# Shaping a nanobody against S-adenosylmethionine decarboxylase

A phenylalanine on a β-strand marks this site on S-adenosylmethionine decarboxylase, an enzyme of polyamine synthesis. Nearby are a tryptophan, a histidine and loops bearing acidic residues. The binder is a nanobody (VHH) of 117 residues.

Target sequence: MKNIAPEIFRQRLMVEGFYTITVTREKLDTYLRELAQHLELKIYGDPIIFSPASGMGKEENQGFDAFVPLIDSGISAYVWSAHKFFSIVIYTCKGFDEGKAIAYTKDFFKTTVDVEMMSF

Starting nanobody: QVQLVESGGGLVQAGGSLRLSCAASGITVSTYPMAWYRQDPGKQRALVARILKKGQTLYDDSVKGRFTISRDNAKNTVHLQMNSLKPEDTAVYYCNALNLEVFKSYWGQGTQVTVSS

This is the structural model for those sequences.
Amino acid sequence: MKNIAPEIFRQRLMVEGFYTITVTREKLDTYLRELAQHLELKIYGDPIIFSPASGMGKEENQGFDAFVPLIDSGISAYVWSAHKFFSIVIYTCKGFDEGKAIAYTKDFFKTTVDVEMMSF
Amino acid sequence: QVQLVESGGGLVQAGGSLRLSCAASGITVSTYPMAWYRQDPGKQRALVARILKKGQTLYDDSVKGRFTISRDNAKNTVHLQMNSLKPEDTAVYYCNALNLEVFKSYWGQGTQVTVSS
């Protein structure tokens, strides 16, 4: 990926994978707040969590679309409850420990299998 | 055309075993996340077990230690070995293939498993 603005610091991490636990709105809210705290990233506002009932009539669309605003950008999380699949993006203009982010995410989802990750 | 055909369901007494099979055509089972789901009347399909491209497996807590998902790449099939069956395991079981490139699931027609007490 070409860096067209090298004077603007950006650190971005995507983590995604499969899990088996049940994820609720309350657990996801907690996850976003605690992940930010664990990474020493200050929250700007409350997590915004959207979860349309029954996935707008489609089973595969059930889950959550979530975002927590940070002072230094934000964290997005997407959960497909029927497929038991998660995908998160941490986008900051402040550095953070990617190993901690991956470890905490694996612990929250209780996944015992490999996750996919990409720094970009 | 992707087709998934389940077999091996039936009636079994509690404590018994069944082996479900999923014959795939139009896809290669080793290149997709493959899964078994169950459906109770009036409910959405729920994940039972998944096997990933690299062979790693995931199980719903209710079946851990009793069920084993596997695949036979030579026969292009996926299996669910169901041991120590309980009446609550009674459901229609579906084979699933997940194409993450277009985020589309392919489903079989289902096979009934009935566990009597």

Every structure and effect described here is computed, and none is measured. Residues are numbered sequentially along each chain, without an antibody numbering scheme.

At the start, all three of the nanobody's binding loops, CDR1 to CDR3, reach that phenylalanine, the target's Phe18, while its framework meets the target's Glu59, Gln62, Ala82 and Lys84. Every substitution is in the nanobody. Each variant is built from and compared with the parent sequence, the best design up to that point.

## The loops around Phe18

What happens when Arg50 to Tyr and Gln56 to His in CDR2 join Leu98 to Gln and Leu100 to Arg in CDR3?

Predicted affinity falls sharply, and the variant cannot be placed reliably on the target. In the parent, Arg50 and both leucines lie against the target's Phe18, while Gln56 hydrogen-bonds to its Asp114. Making the leucines polar plausibly weakens the cover over the ring, but no single substitution can be blamed.

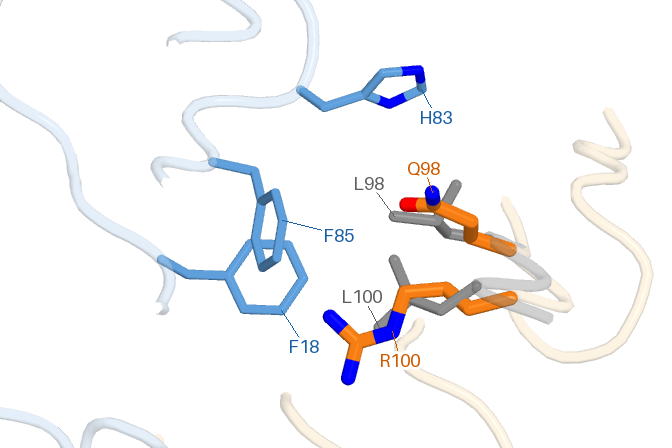
Leu100 to Arg and Leu98 to Gln are laid onto the parent's pose near Phe18, His83 and Phe85, with old side chains gray, new ones orange and target residues blue. Here and below, any dashes link polar atoms that lie close in one sampled model; the description keeps to bonds found in a majority of the models.

What does Arg50 to Tyr do alone?

It also brings a large fall in predicted affinity, with no dependable pose. Arginine does two jobs here, resting against the target's Phe18 and hydrogen-bonding to the backbone of its His83. Tyrosine could suit an aromatic neighbour, but its rigid ring probably cannot reproduce that reach to the backbone.

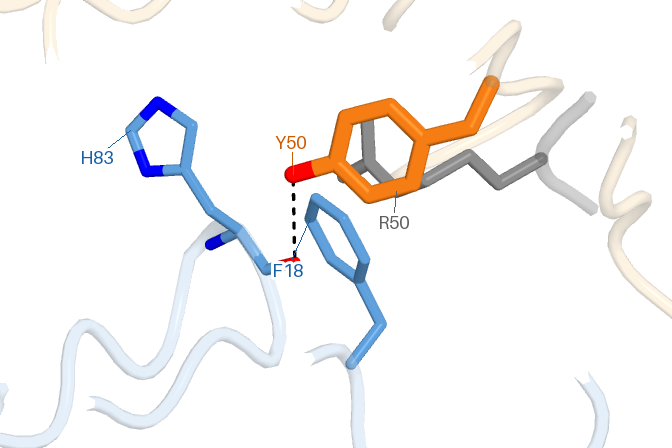
Arg50 to Tyr is shown with the target's Phe18 and His83.

How does Leu100 to Pro fare in CDR3?

Predicted affinity drops steeply, and the binding position becomes uncertain. Leu100 touches the target's Phe18 in the parent. Proline is shorter, lacks an amide hydrogen and restricts the backbone, so it may both remove that contact and reshape the loop.

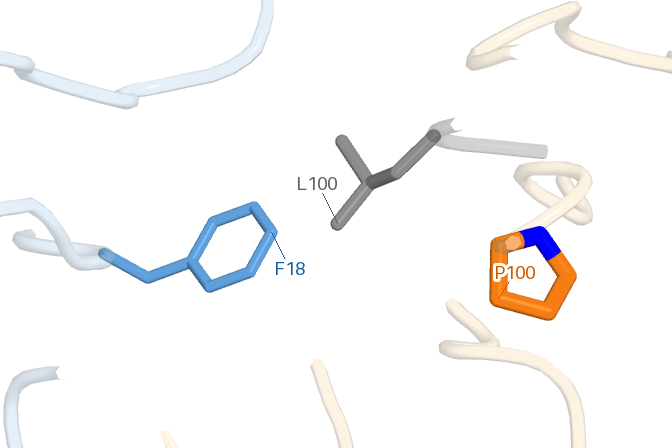
Leu100 to Pro is laid onto the parent's pose beside the target's Phe18.

What comes of pairing Arg50 to Trp with Leu58 to Tyr?

The fall in predicted affinity is large, and no trustworthy pose emerges. Leu58, in CDR2, normally sits against the target's Phe18, Tyr19, Thr20 and Val113. Two bulky rings may crowd this surface, though losing Arg50 could be enough by itself.

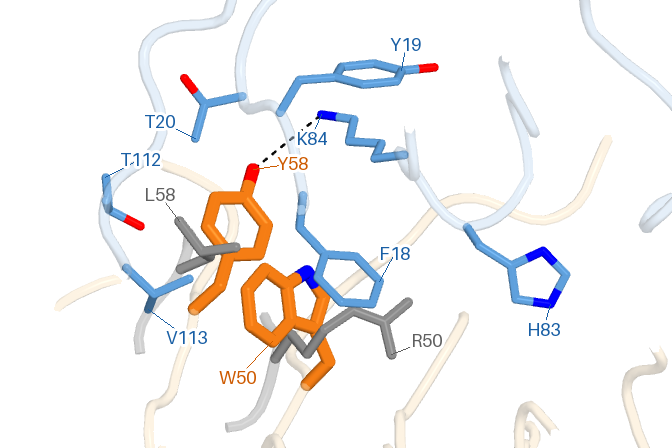
Leu58 to Tyr and Arg50 to Trp appear with target residues including Phe18, Tyr19, His83 and Val113.

## CDR2 and its neighbouring loops

What is the effect of Leu58 to Met?

Predicted affinity rises, and this variant becomes the parent sequence. Met58 keeps the contacts with the target's Phe18 and Val113 but gives up Tyr19 and Thr20, while the nanobody's Leu100 gains a contact with the target's Trp80. An unbranched, flexible side chain may let the interface settle more comfortably, even though it touches fewer residues itself.

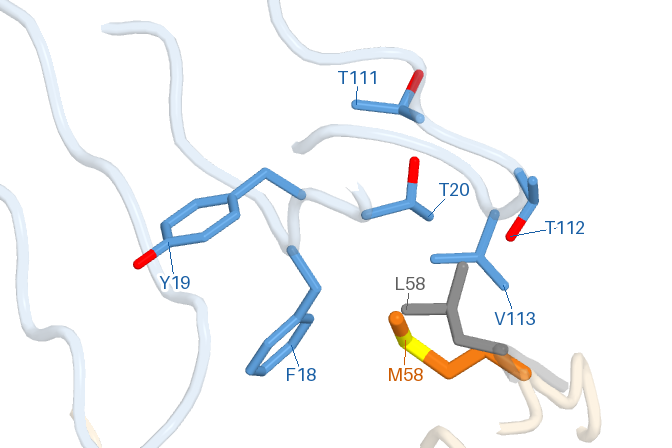
Leu58 to Met is shown among target residues including Phe18, Tyr19, Thr20 and Val113.

What about Thr31 to Ser in CDR1?

Predicted affinity holds about level, and the parent keeps its threonine. Neither side chain makes a lasting contact with the target, so removing a methyl group probably changes little at the interface.

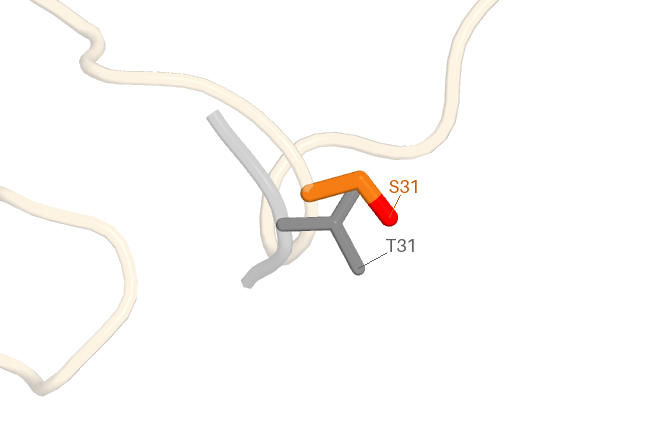
Thr31 to Ser is shown, with no target residue near enough to draw.

How do Pro33 to Leu, Arg50 to Tyr, Lys54 to Tyr and Leu100 to Phe act together?

Predicted affinity falls a long way, and the complex has no reliable arrangement. In the parent, Pro33 of CDR1 meets the target's Phe18, Lys54 grazes Asp114 and Glu116, and Leu100 now rests on Trp80 and Phe85. Arg50 to Tyr was already very costly alone, so this variant says little about the other three.

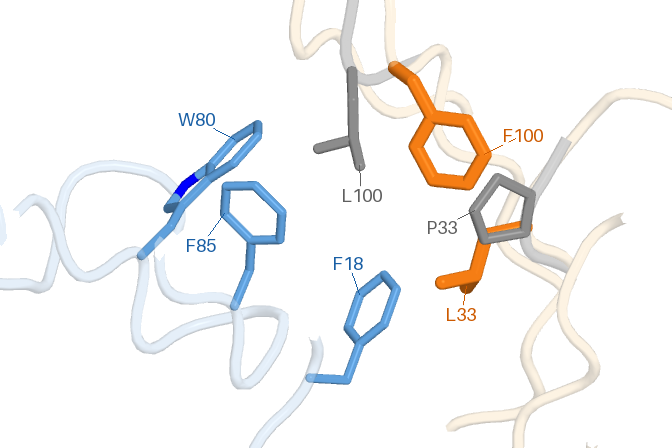
Leu100 to Phe and Pro33 to Leu are laid onto the parent's pose near the target's Phe18, Trp80 and Phe85.

Where does combining Thr31 to Ser, Met58 to Ile, Asn99 to Asp and Val102 to Glu lead?

Predicted affinity falls. Ile58 touches the target's Phe18 and Val113 just as methionine does, but the nanobody's Gln56 loses its hydrogen bond to the Asp114 side chain. The other three positions stay off the target. Isoleucine's branch near the backbone might shift CDR2, or the added negative charge in CDR3 might be unwelcome near an acidic surface; the variant does not separate these possibilities.

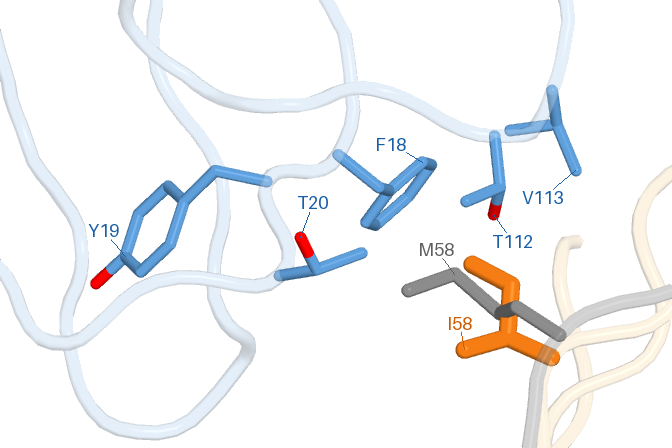
Met58 to Ile appears with target residues including Phe18, Thr20 and Val113.

## CDR3 and the surface from Glu60 to Phe85

What follows from Ser105 to Asp in CDR3?

There is a steep fall in predicted affinity, and the pose is no longer well defined. Ser105 hydrogen-bonds to the target's Glu60. Aspartate replaces a hydroxyl donor with a negative charge, which would be expected to repel that glutamate.

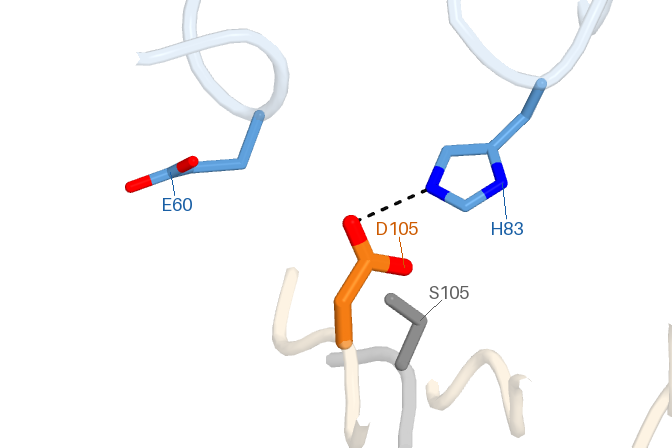
Ser105 to Asp is shown with the target's Glu60 and His83.

What does Leu100 to Ala change?

Predicted affinity falls, though less than it did with proline. Leucine spans the target's Trp80 and Phe85, whereas alanine reaches only Phe85, and the bond from the nanobody's Ser105 to Glu60 also disappears. A larger nonpolar side chain seems to help seat CDR3 against these rings.

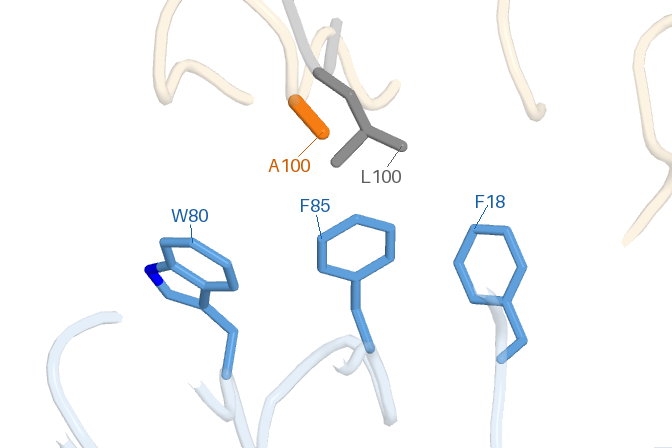
Leu100 to Ala is shown beside the target's Phe18, Trp80 and Phe85.

How does the pair Lys54 to Asn and Phe103 to Met perform?

Predicted affinity rises, and both substitutions enter the parent sequence. Phe103 in CDR3 touches only the target's Trp80, while Met103 reaches Phe85 too, perhaps because it can bend between the rings. Asn54 only brushes the target's Asp114.

Elsewhere, the framework's Arg45 regains a salt bridge with the target's Glu59, while Met58 loses Val113 and both Leu98 and Leu100 lose Trp80. With this much rearrangement, the gain belongs to the pair.

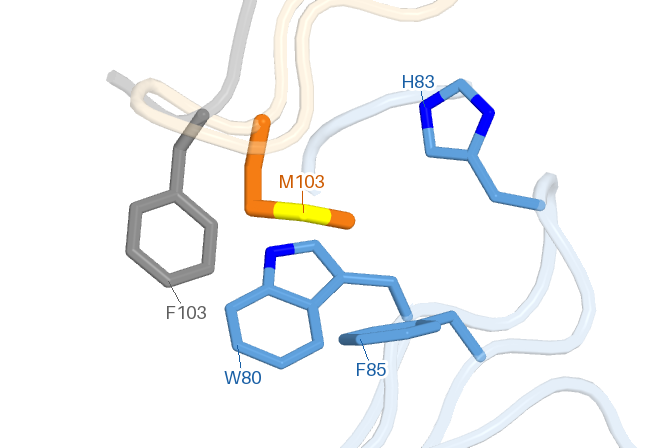
Phe103 to Met appears with the target's Trp80, His83 and Phe85.

## Across the Val113 and His83 sides

What happens with Leu52 to Asp in CDR2?

Predicted affinity falls heavily, leaving no credible pose. Leu52 lies against the target's Phe18 and Val113. A carboxylate there would probably shed water without finding a partner, and it would sit near the like charge of the target's Asp114.

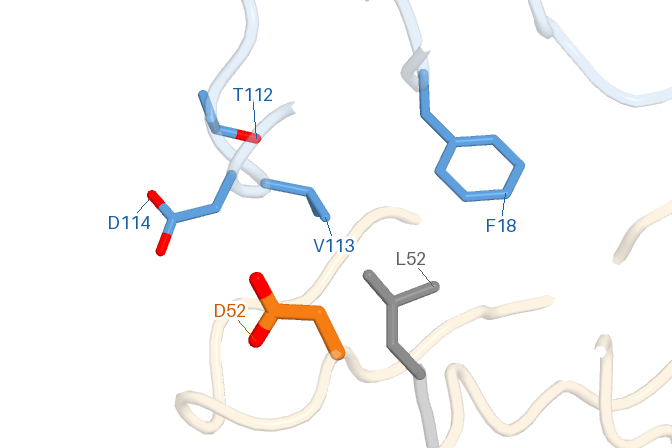
Leu52 to Asp is shown with the target's Phe18, Thr112, Val113 and Asp114.

What results from Tyr32 to Val, Asn54 to Lys, Glu101 to Asp and Met103 to Phe?

Predicted affinity goes down. Phe103 meets the target's Tyr78 and Trp80 but leaves Phe85, Lys54 skims Glu116, and positions 32 and 101 make no regular contact. Met58 recovers the target's Val113 and Leu98 recovers Trp80, so the contacts alone do not explain the loss. It is consistent with undoing the Asn54 and Met103 pair, although the other two substitutions may contribute.

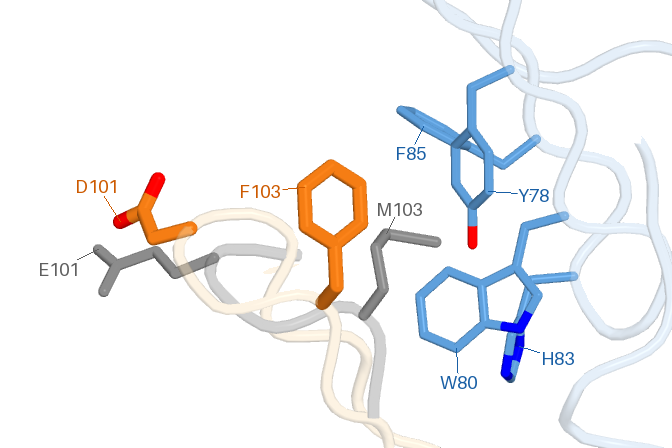
Met103 to Phe and Glu101 to Asp appear with the target's Tyr78, Trp80, His83 and Phe85.

How does Arg50 to Ser turn out?

Predicted affinity falls sharply, and the nanobody's placement is unresolved. Serine is probably too short to cover the target's Phe18 or reach the His83 backbone. Since both small and aromatic replacements fare poorly, crowding cannot be the whole explanation. The position appears to need arginine's combination of length and hydrogen-bond donors.

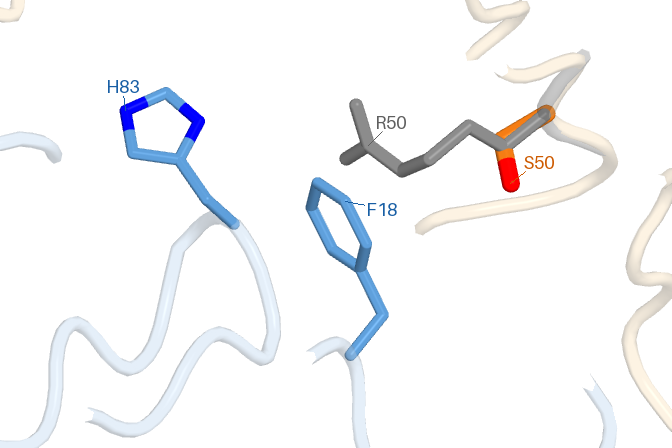
Arg50 to Ser is laid onto the parent's pose near the target's Phe18 and His83.

What do Leu98 to Phe and Ser105 to Asn do together?

They produce a large fall in predicted affinity. Phe98 keeps leucine's contacts with the target's Phe18 and His83, and Met58 regains Val113. Asn105 gives up serine's side-chain and backbone hydrogen bonds to the target's Glu60, instead touching and bonding to His83. Either that exchange or the extra bulk at position 98 could be responsible.

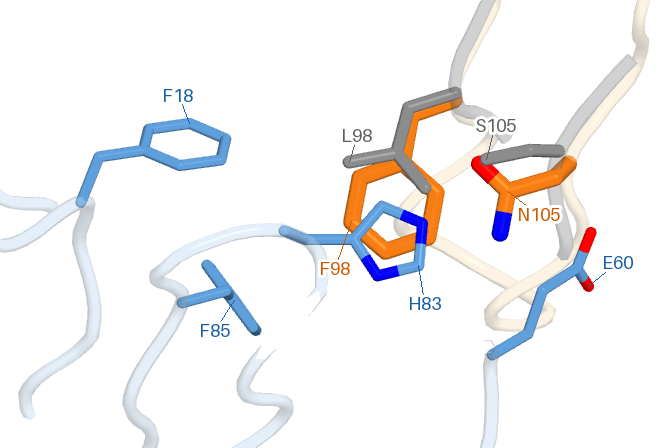
Ser105 to Asn and Leu98 to Phe are shown with the target's Phe18, Glu60, His83 and Phe85.

What is the combined effect of Tyr32 to Val, Leu52 to Ile, Asn96 to Leu and Asn99 to Asp?

Predicted affinity rises, and all four are carried into the parent sequence. Ile52 preserves the nonpolar contacts with the target's Phe18 and Val113. Leu96, at the base of CDR3, reaches His83, which asparagine did not steadily do. Val32 and Asp99 remain off the target.

In addition, Met58 picks up the target's Val113, Leu98 its Trp80 and Met103 its Tyr78. Fuller nonpolar packing is a plausible reason for the gain, but no substitution is isolated.

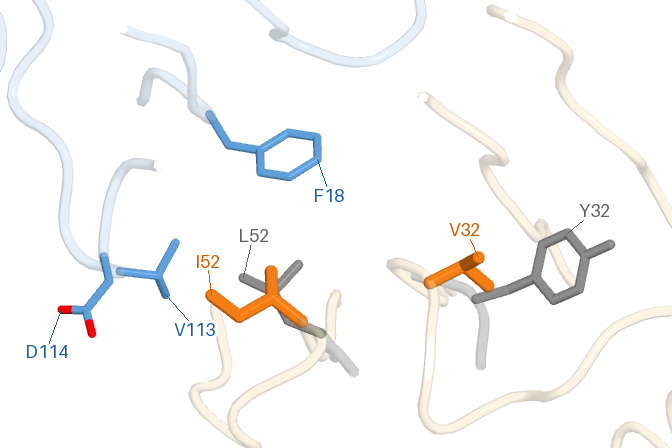
Leu52 to Ile and Tyr32 to Val appear with the target's Phe18, Val113 and Asp114.

What does Leu98 to Phe do by itself?

Predicted affinity falls steeply, so leucine stays. Phe98 still meets the target's Phe18 and His83 but trades Trp80 for Phe85. The nanobody's Met103 also loses Tyr78, and its Trp107 loses His83. The ring may be too large and rigid for this space, displacing its neighbours, which would also fit the earlier variant carrying it.

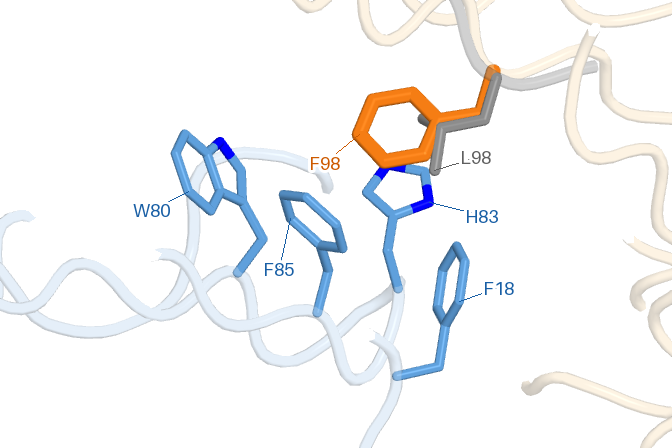
Leu98 to Phe is shown among the target's Phe18, Trp80, His83 and Phe85.

## The whole interface

The best design overall carries Tyr32 to Val, Leu52 to Ile, Lys54 to Asn, Leu58 to Met, Asn96 to Leu, Asn99 to Asp and Phe103 to Met. Its predicted affinity is far above that of the starting nanobody, and its interface is modelled with confidence.

Final nanobody: QVQLVESGGGLVQAGGSLRLSCAASGITVSTVPMAWYRQDPGKQRALVARIIKNGQTMYDDSVKGRFTISRDNAKNTVHLQMNSLKPEDTAVYYCLALDLEVMKSYWGQGTQVTVSS

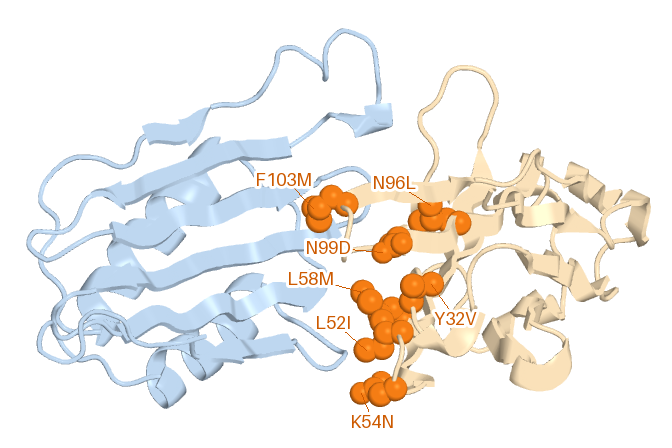
The final complex shows the target in pale blue, the nanobody in pale orange and side chains that differ from the start as orange spheres.

## What the target asks of a binder

The predictions favor a close nonpolar cover over the target's Phe18 and Val113. Pro33 meets Phe18, while leucine or isoleucine at 52 and methionine at 58 touch both. They strongly favor Arg50, which lies against Phe18 and bonds to the His83 backbone.

Over the target's Tyr78, Trp80, His83 and Phe85, the favored side chains are nonpolar but not aromatic: Leu98 and Leu100, along with Leu96 and Met103, whose support comes only from combined substitutions. Position 105 suits a small, neutral serine, which bonds to Glu60 in earlier parents and rests against Trp80 and His83 in the final model.

Polar contacts line the edges. The nanobody's Asn54 and Gln56 bond to the target's Asp114, Tyr37 to the Ala82 backbone, and the Arg45 backbone to Glu59, although none is tested alone.

The predictions disfavor replacing Arg50, placing aspartate at 52 or 105, putting phenylalanine at 98, and shortening Leu100 to alanine or proline.